Mutating an antibody Fv against a phasin family protein

The target was a phasin family protein from the cyanobacterial group Oscillatoriophycideae. Its site was a helical surface mixing nonpolar side chains with polar and charged ones.

Target sequence: MNNLSQINSQVINPQVVKTQGAGKAYQSVANSMAITVQDATDYLRANLMVSGAVSAVCLEKMAEDPTKNVPLYTSVLEKAQANIGTATNNFTKVGLAAAKVLKNFPSS

Starting Fv: VH: EVQLVESGGDLVKPGGSLKLSCAASRFTFSNYVMSWVRQTPDKRLEWVATILLRNGSAYYPDSVKGRFTISRDNAKNTLYLQMSSLRSEDTAMYYCARWFPSENDYWGQGTSVTVSS VL: DVVMTQTPLSLPVSLGDQASISCRSSQSLLNDDGINLLHWYLQKPGQSPKVLMYKASNRASGVSDRFSGSGSGTDFTLKISRVEAEDLGVYFCSQAFVLPFTFGAGTKLELK

Residues were numbered sequentially along each chain, not by an antibody scheme. All structures and binding effects here were computed, and none was measured.

In the starting model, heavy-chain N31, V33, L52, L53, Y59 and F100 lay against the target between M62 and Q81. Light-chain V98, L99 and F101 covered target T67, V70 and P71. Each mutant was compared with its parent, the best design up to that point.

Engineered into the starting Fv, the heavy-chain mutations S30→P, L53→Y, Y59→D and F100→D greatly loosened predicted binding. L53 had rested on target L77 and Q81, Y59 on P66 and V70, and F100 on T74, while S30 grazed Q81. The mutant could not be placed reliably. Trading aromatic rings for charges probably cost packing, although no single mutation could be blamed.

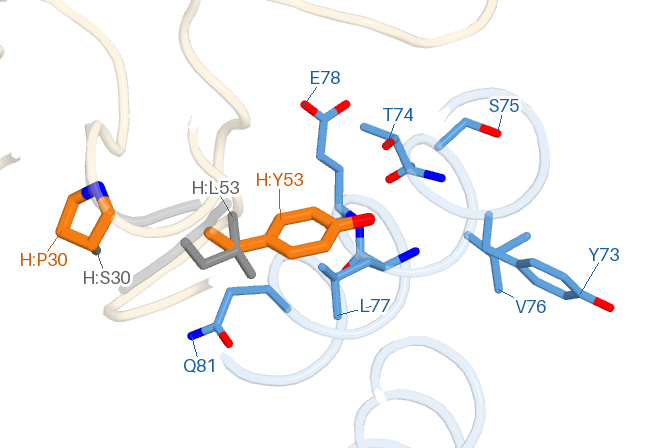
Heavy-chain L53→Y and S30→P near target L77, E78 and Q81, with old side chains gray, new ones orange and target residues blue. The close-ups each come from a single predicted structure, whose polar contacts are dashed; some don't hold up in repeat predictions, and the text doesn't count them.

When the binder underwent heavy-chain L52→H, F100→Y and P101→S with light-chain F97→M, its complex was predicted to form far less readily. No dependable binding geometry emerged. Heavy-chain L52 had lain against target M62 and L77, a greasy patch that may suit polar histidine poorly. Heavy-chain P101 had no stable contact and light-chain F97 only glancing ones, but any of the four mutations could have contributed.

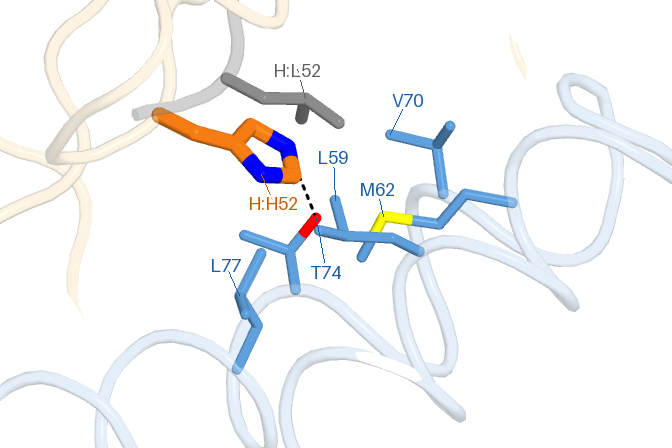
Heavy-chain L52→H with target L59, M62 and L77.

With the parent as the baseline, heavy-chain Y59→G sharply lowered predicted affinity. This CDR-H2 tyrosine had covered target P66 and V70, and without it the Fv's position became uncertain. Aromatic rings pack well against proline, so glycine likely removed a useful surface and may also have made the backbone more flexible.

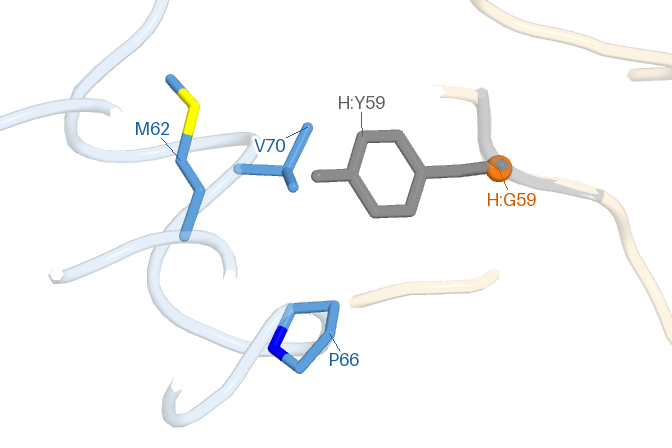
Heavy-chain Y59→G with target M62, P66 and V70.

Built into the parent, light-chain L99→E severely weakened modelled binding. This CDR-L3 leucine had nestled against target T67, V70 and P71, its backbone hydrogen-bonded to that of T67. The mutant had no convincing placement. Glutamate could in principle make the same backbone bond, so burying a charge on a largely nonpolar surface seemed the likelier problem.

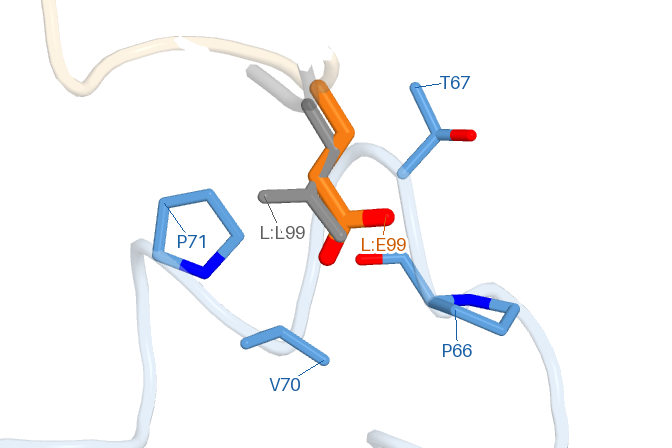
Light-chain L99→E with target T67, V70 and P71.

After heavy-chain L53→D, the complex was expected to form much less readily. The CDR-H2 leucine had pressed against target L77 and Q81, which the shorter, charged aspartate hardly reached. The Fv shifted: heavy-chain V33 lost its packing and backbone hydrogen bond with target E78, and light-chain V98 left target T67. A new contact from heavy-chain W99 to target T74 evidently did not compensate.

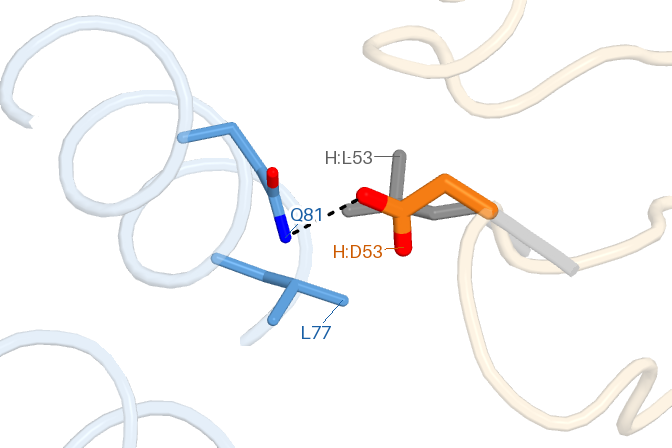
Heavy-chain L53→D with target L77 and Q81.

Relative to the parent, heavy-chain N31→S lowered computed affinity. Serine kept this CDR-H1 position against target Q81 and even added a hydrogen bond to it. However, heavy-chain V33 stopped packing against target E78, as did light-chain V98 against target T67. Those losses may have outweighed the new bond.

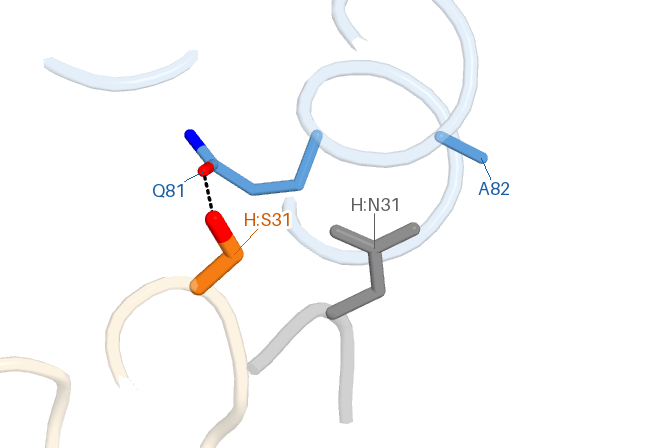
Heavy-chain N31→S with target Q81 and A82.

Introduced into the parent, heavy-chain N31→Q loosened predicted binding. Glutamine kept the amide but only brushed target Q81 and G85, whereas asparagine had sat against Q81. The extra methylene apparently spoiled the fit.

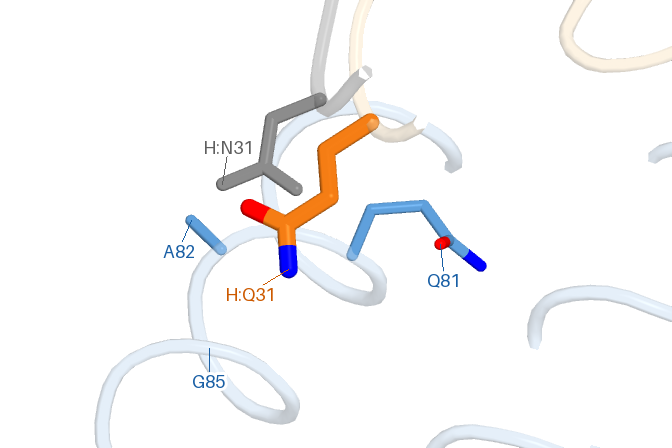
Heavy-chain N31→Q with target Q81, A82 and G85.

With heavy-chain L52→Y, the complex was predicted to form far less readily. The leucine's packing against target M62 and L77 gave way to an unresolved interface. This lone mutation suggested that the CDR-H2 position had little room for a large ring bearing a hydroxyl.

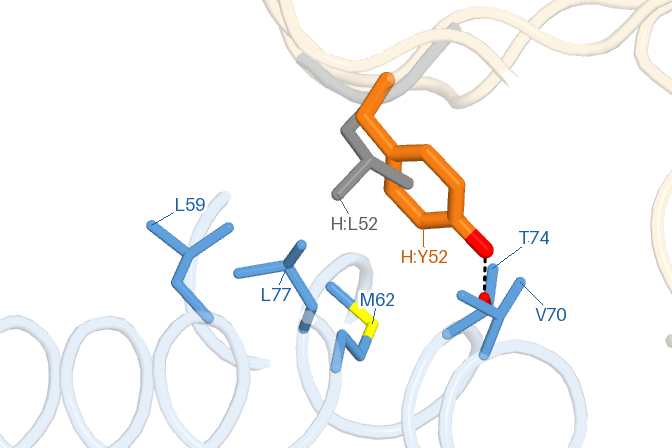
Heavy-chain L52→Y with target M62, V70 and L77.

Against the parent baseline, heavy-chain Y32→K, V33→N, L53→N and P101→T greatly lowered predicted affinity. V33 had contacted target T74 and E78, Y32 had skimmed E78, and L53 had covered L77 and Q81. No trustworthy arrangement remained. Replacing two aliphatic contact residues with polar amides was a plausible cause, though not an isolated one.

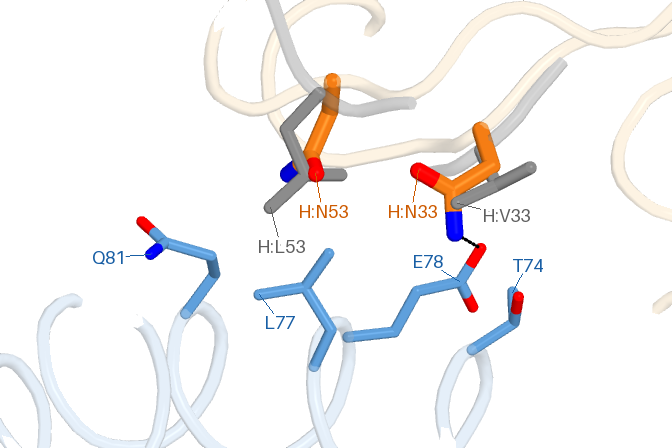
Heavy-chain V33→N and L53→N with target T74, L77, E78 and Q81.

Engineered into the parent, heavy-chain P101→F tightened predicted binding. Neither residue at this CDR-H3 position touched the target consistently, so its contacts did not explain the gain. Removing proline's backbone constraint may have let the loop settle differently. This mutant became the parent.

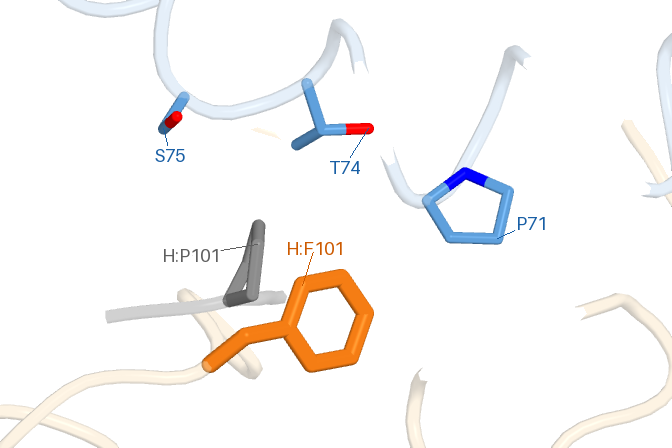
Heavy-chain P101→F with target P71, T74 and S75.

When that parent underwent heavy-chain V33→I, L52→I, L53→V and F100→Y, its complex was expected to form much less readily. I33 kept target T74 but lost E78, including the backbone hydrogen bond. I52 met target L59 and M62 instead of M62 and L77, and V53 only grazed Q81. Position 100, which in this parent lay against target S75 and E78, retained just E78. Together, these chemically conservative mutations took both CDR-H2 residues off target L77, suggesting that shape mattered alongside hydrophobicity.

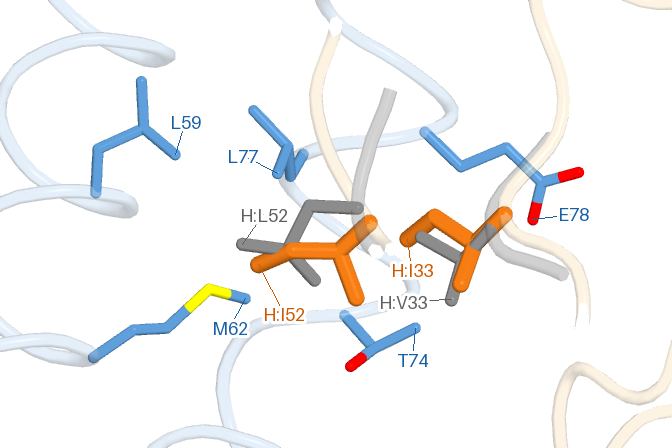
Heavy-chain L52→I and V33→I with target L59, M62, T74, L77 and E78.

Compared with the parent, heavy-chain S57→N kept predicted affinity near baseline. The CDR-H2 serine had no lasting contact and asparagine merely brushed target L59, as might be expected at an interface's rim. The parent was retained.

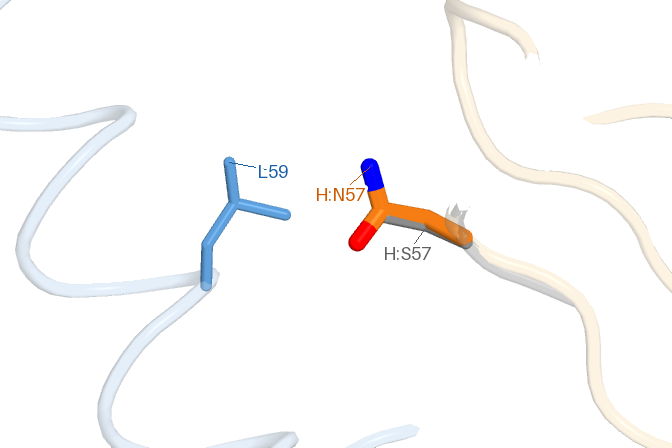
Heavy-chain S57→N with target L59.

Built into the parent together, heavy-chain S57→N, W99→L and F101→D with light-chain F97→L tightened modelled binding. None of those heavy-chain positions held a steady contact before or after, and light-chain L97 skimmed target T67, K68 and P71 as phenylalanine had. Elsewhere, heavy-chain Y32 gained packing against target E78. The benefit therefore seemed indirect and could not be assigned to one mutation. All four were carried into the new parent.

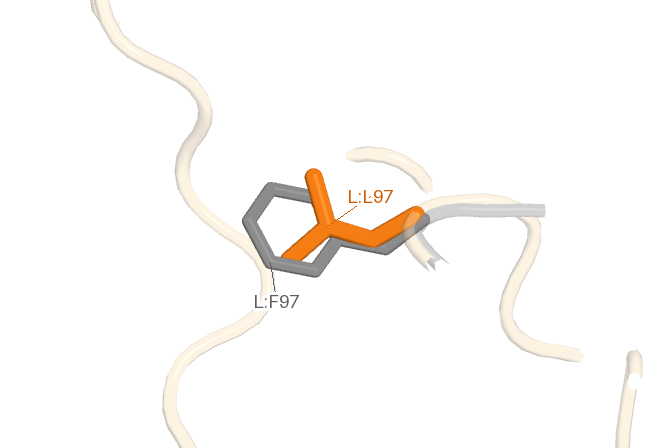
Light-chain F97→L, with no target residue near enough to be drawn.

After heavy-chain N31→T, V33→H and F100→V with light-chain F101→L, the complex was predicted to form far less readily. Heavy-chain V33 and F100 had shared target T74, N31 had met Q81, and light-chain F101 had rested on target P71. The mutant's orientation was uncertain. Crowding from histidine or the loss of either phenyl ring could have been responsible.

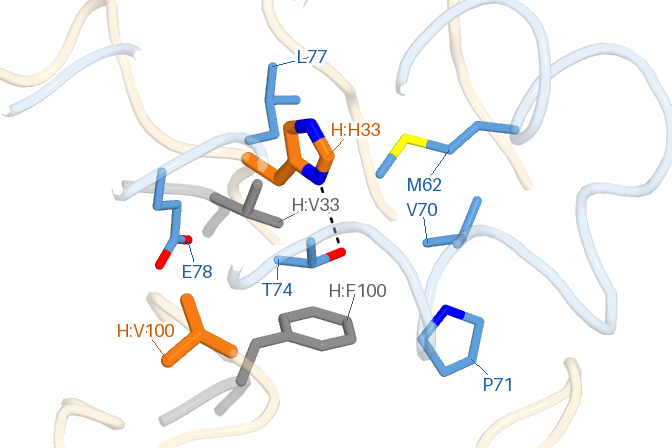
Heavy-chain V33→H and F100→V with target P71, T74 and E78.

With the parent as the baseline, heavy-chain N31→Y, V33→E and L52→E with light-chain F101→V sharply lowered computed affinity. The model settled on no credible complex. In the parent's geometry, E33 would have approached the like-charged target E78, and E52 would have faced nonpolar target M62 and L77. Both looked unfavorable, as did shrinking the light-chain cover over target P71, but the effects were not separable.

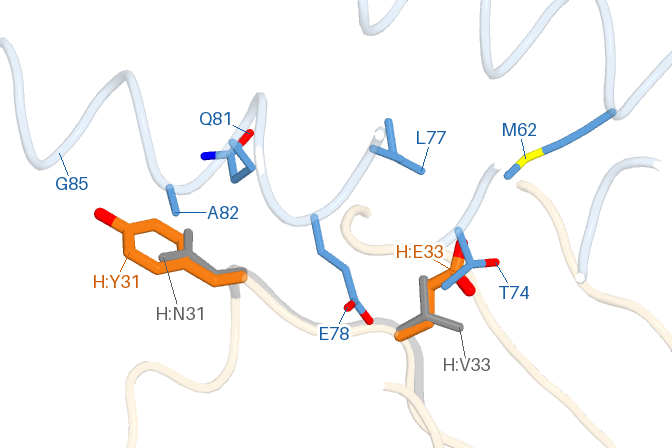
Heavy-chain V33→E and N31→Y with target T74, E78 and Q81.

Introduced into the parent, heavy-chain N31→Y, Y32→R and V33→T with light-chain L97→F loosened predicted binding. Y31 extended from target Q81 to A82 and G85, R32 replaced packing against target E78 with a salt bridge, and T33 kept valine's contacts. Light-chain F97 remained peripheral. Heavy-chain L52, however, lost target L77, which may have cost more than the new interactions supplied.

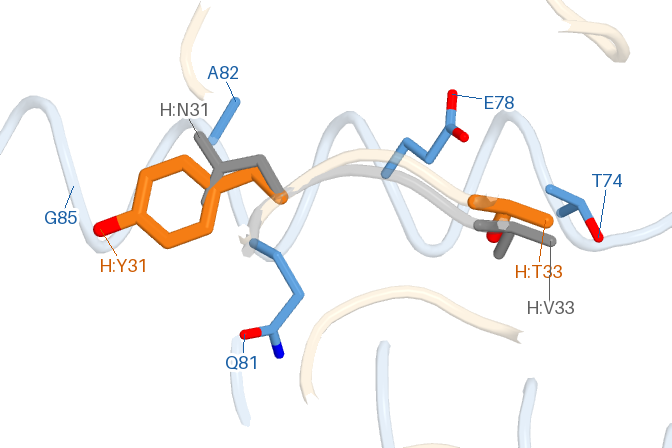
Heavy-chain N31→Y and V33→T with target T74, E78, Q81, A82 and G85.

When the binder underwent heavy-chain L52→F, its complex was expected to form much less readily. Phenylalanine kept target M62 and reached L59 and V70, but gave up L77. Since this ring had no polar group, shape seemed the best common explanation for the results with phenylalanine and tyrosine.

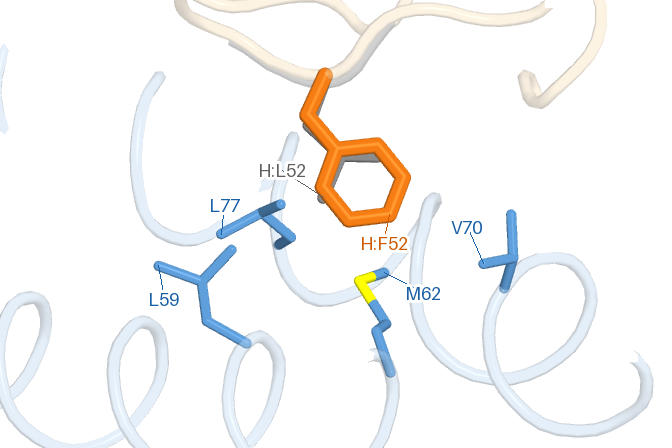
Heavy-chain L52→F with target L59, M62, V70 and L77.

The best design overall differed from the start by heavy-chain S57→N, W99→L and P101→D (by way of phenylalanine) and light-chain F97→L. It was predicted to bind better than the starting Fv, with moderate confidence in the modelled interface.

Final Fv: VH: EVQLVESGGDLVKPGGSLKLSCAASRFTFSNYVMSWVRQTPDKRLEWVATILLRNGNAYYPDSVKGRFTISRDNAKNTLYLQMSSLRSEDTAMYYCARLFDSENDYWGQGTSVTVSS VL: DVVMTQTPLSLPVSLGDQASISCRSSQSLLNDDGINLLHWYLQKPGQSPKVLMYKASNRASGVSDRFSGSGSGTDFTLKISRVEAEDLGVYFCSQALVLPFTFGAGTKLELK

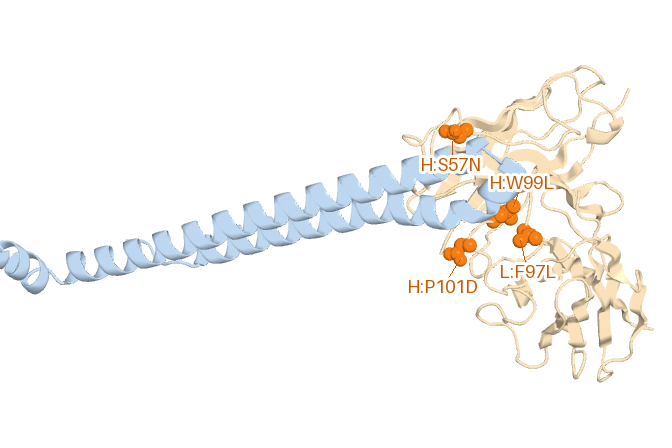
The whole final complex, with the target pale blue, the binder pale orange and side chains that differ from the start as orange spheres.

The predictions favored a closely fitted, mostly nonpolar interface. Single mutations best supported heavy-chain leucines at 52 and 53 around target L77, heavy-chain tyrosine at 59 over target P66 and V70, and light-chain leucine at 99 against target T67, V70 and P71. Beside target Q81, heavy-chain N31 was preferred to serine or glutamine. Evidence came only from combined mutations for a small heavy-chain residue at 33, its backbone bonded to target E78, and for phenylalanines at heavy-chain 100 and light-chain 101 over target T74 and P71, respectively.

The models disfavored acidic residues on the nonpolar patches, rings at heavy-chain 52, and new polar bonds gained at the expense of existing packing. They favored keeping the main contact residues and varying nearby loop positions that scarcely touched the target, such as heavy-chain 101.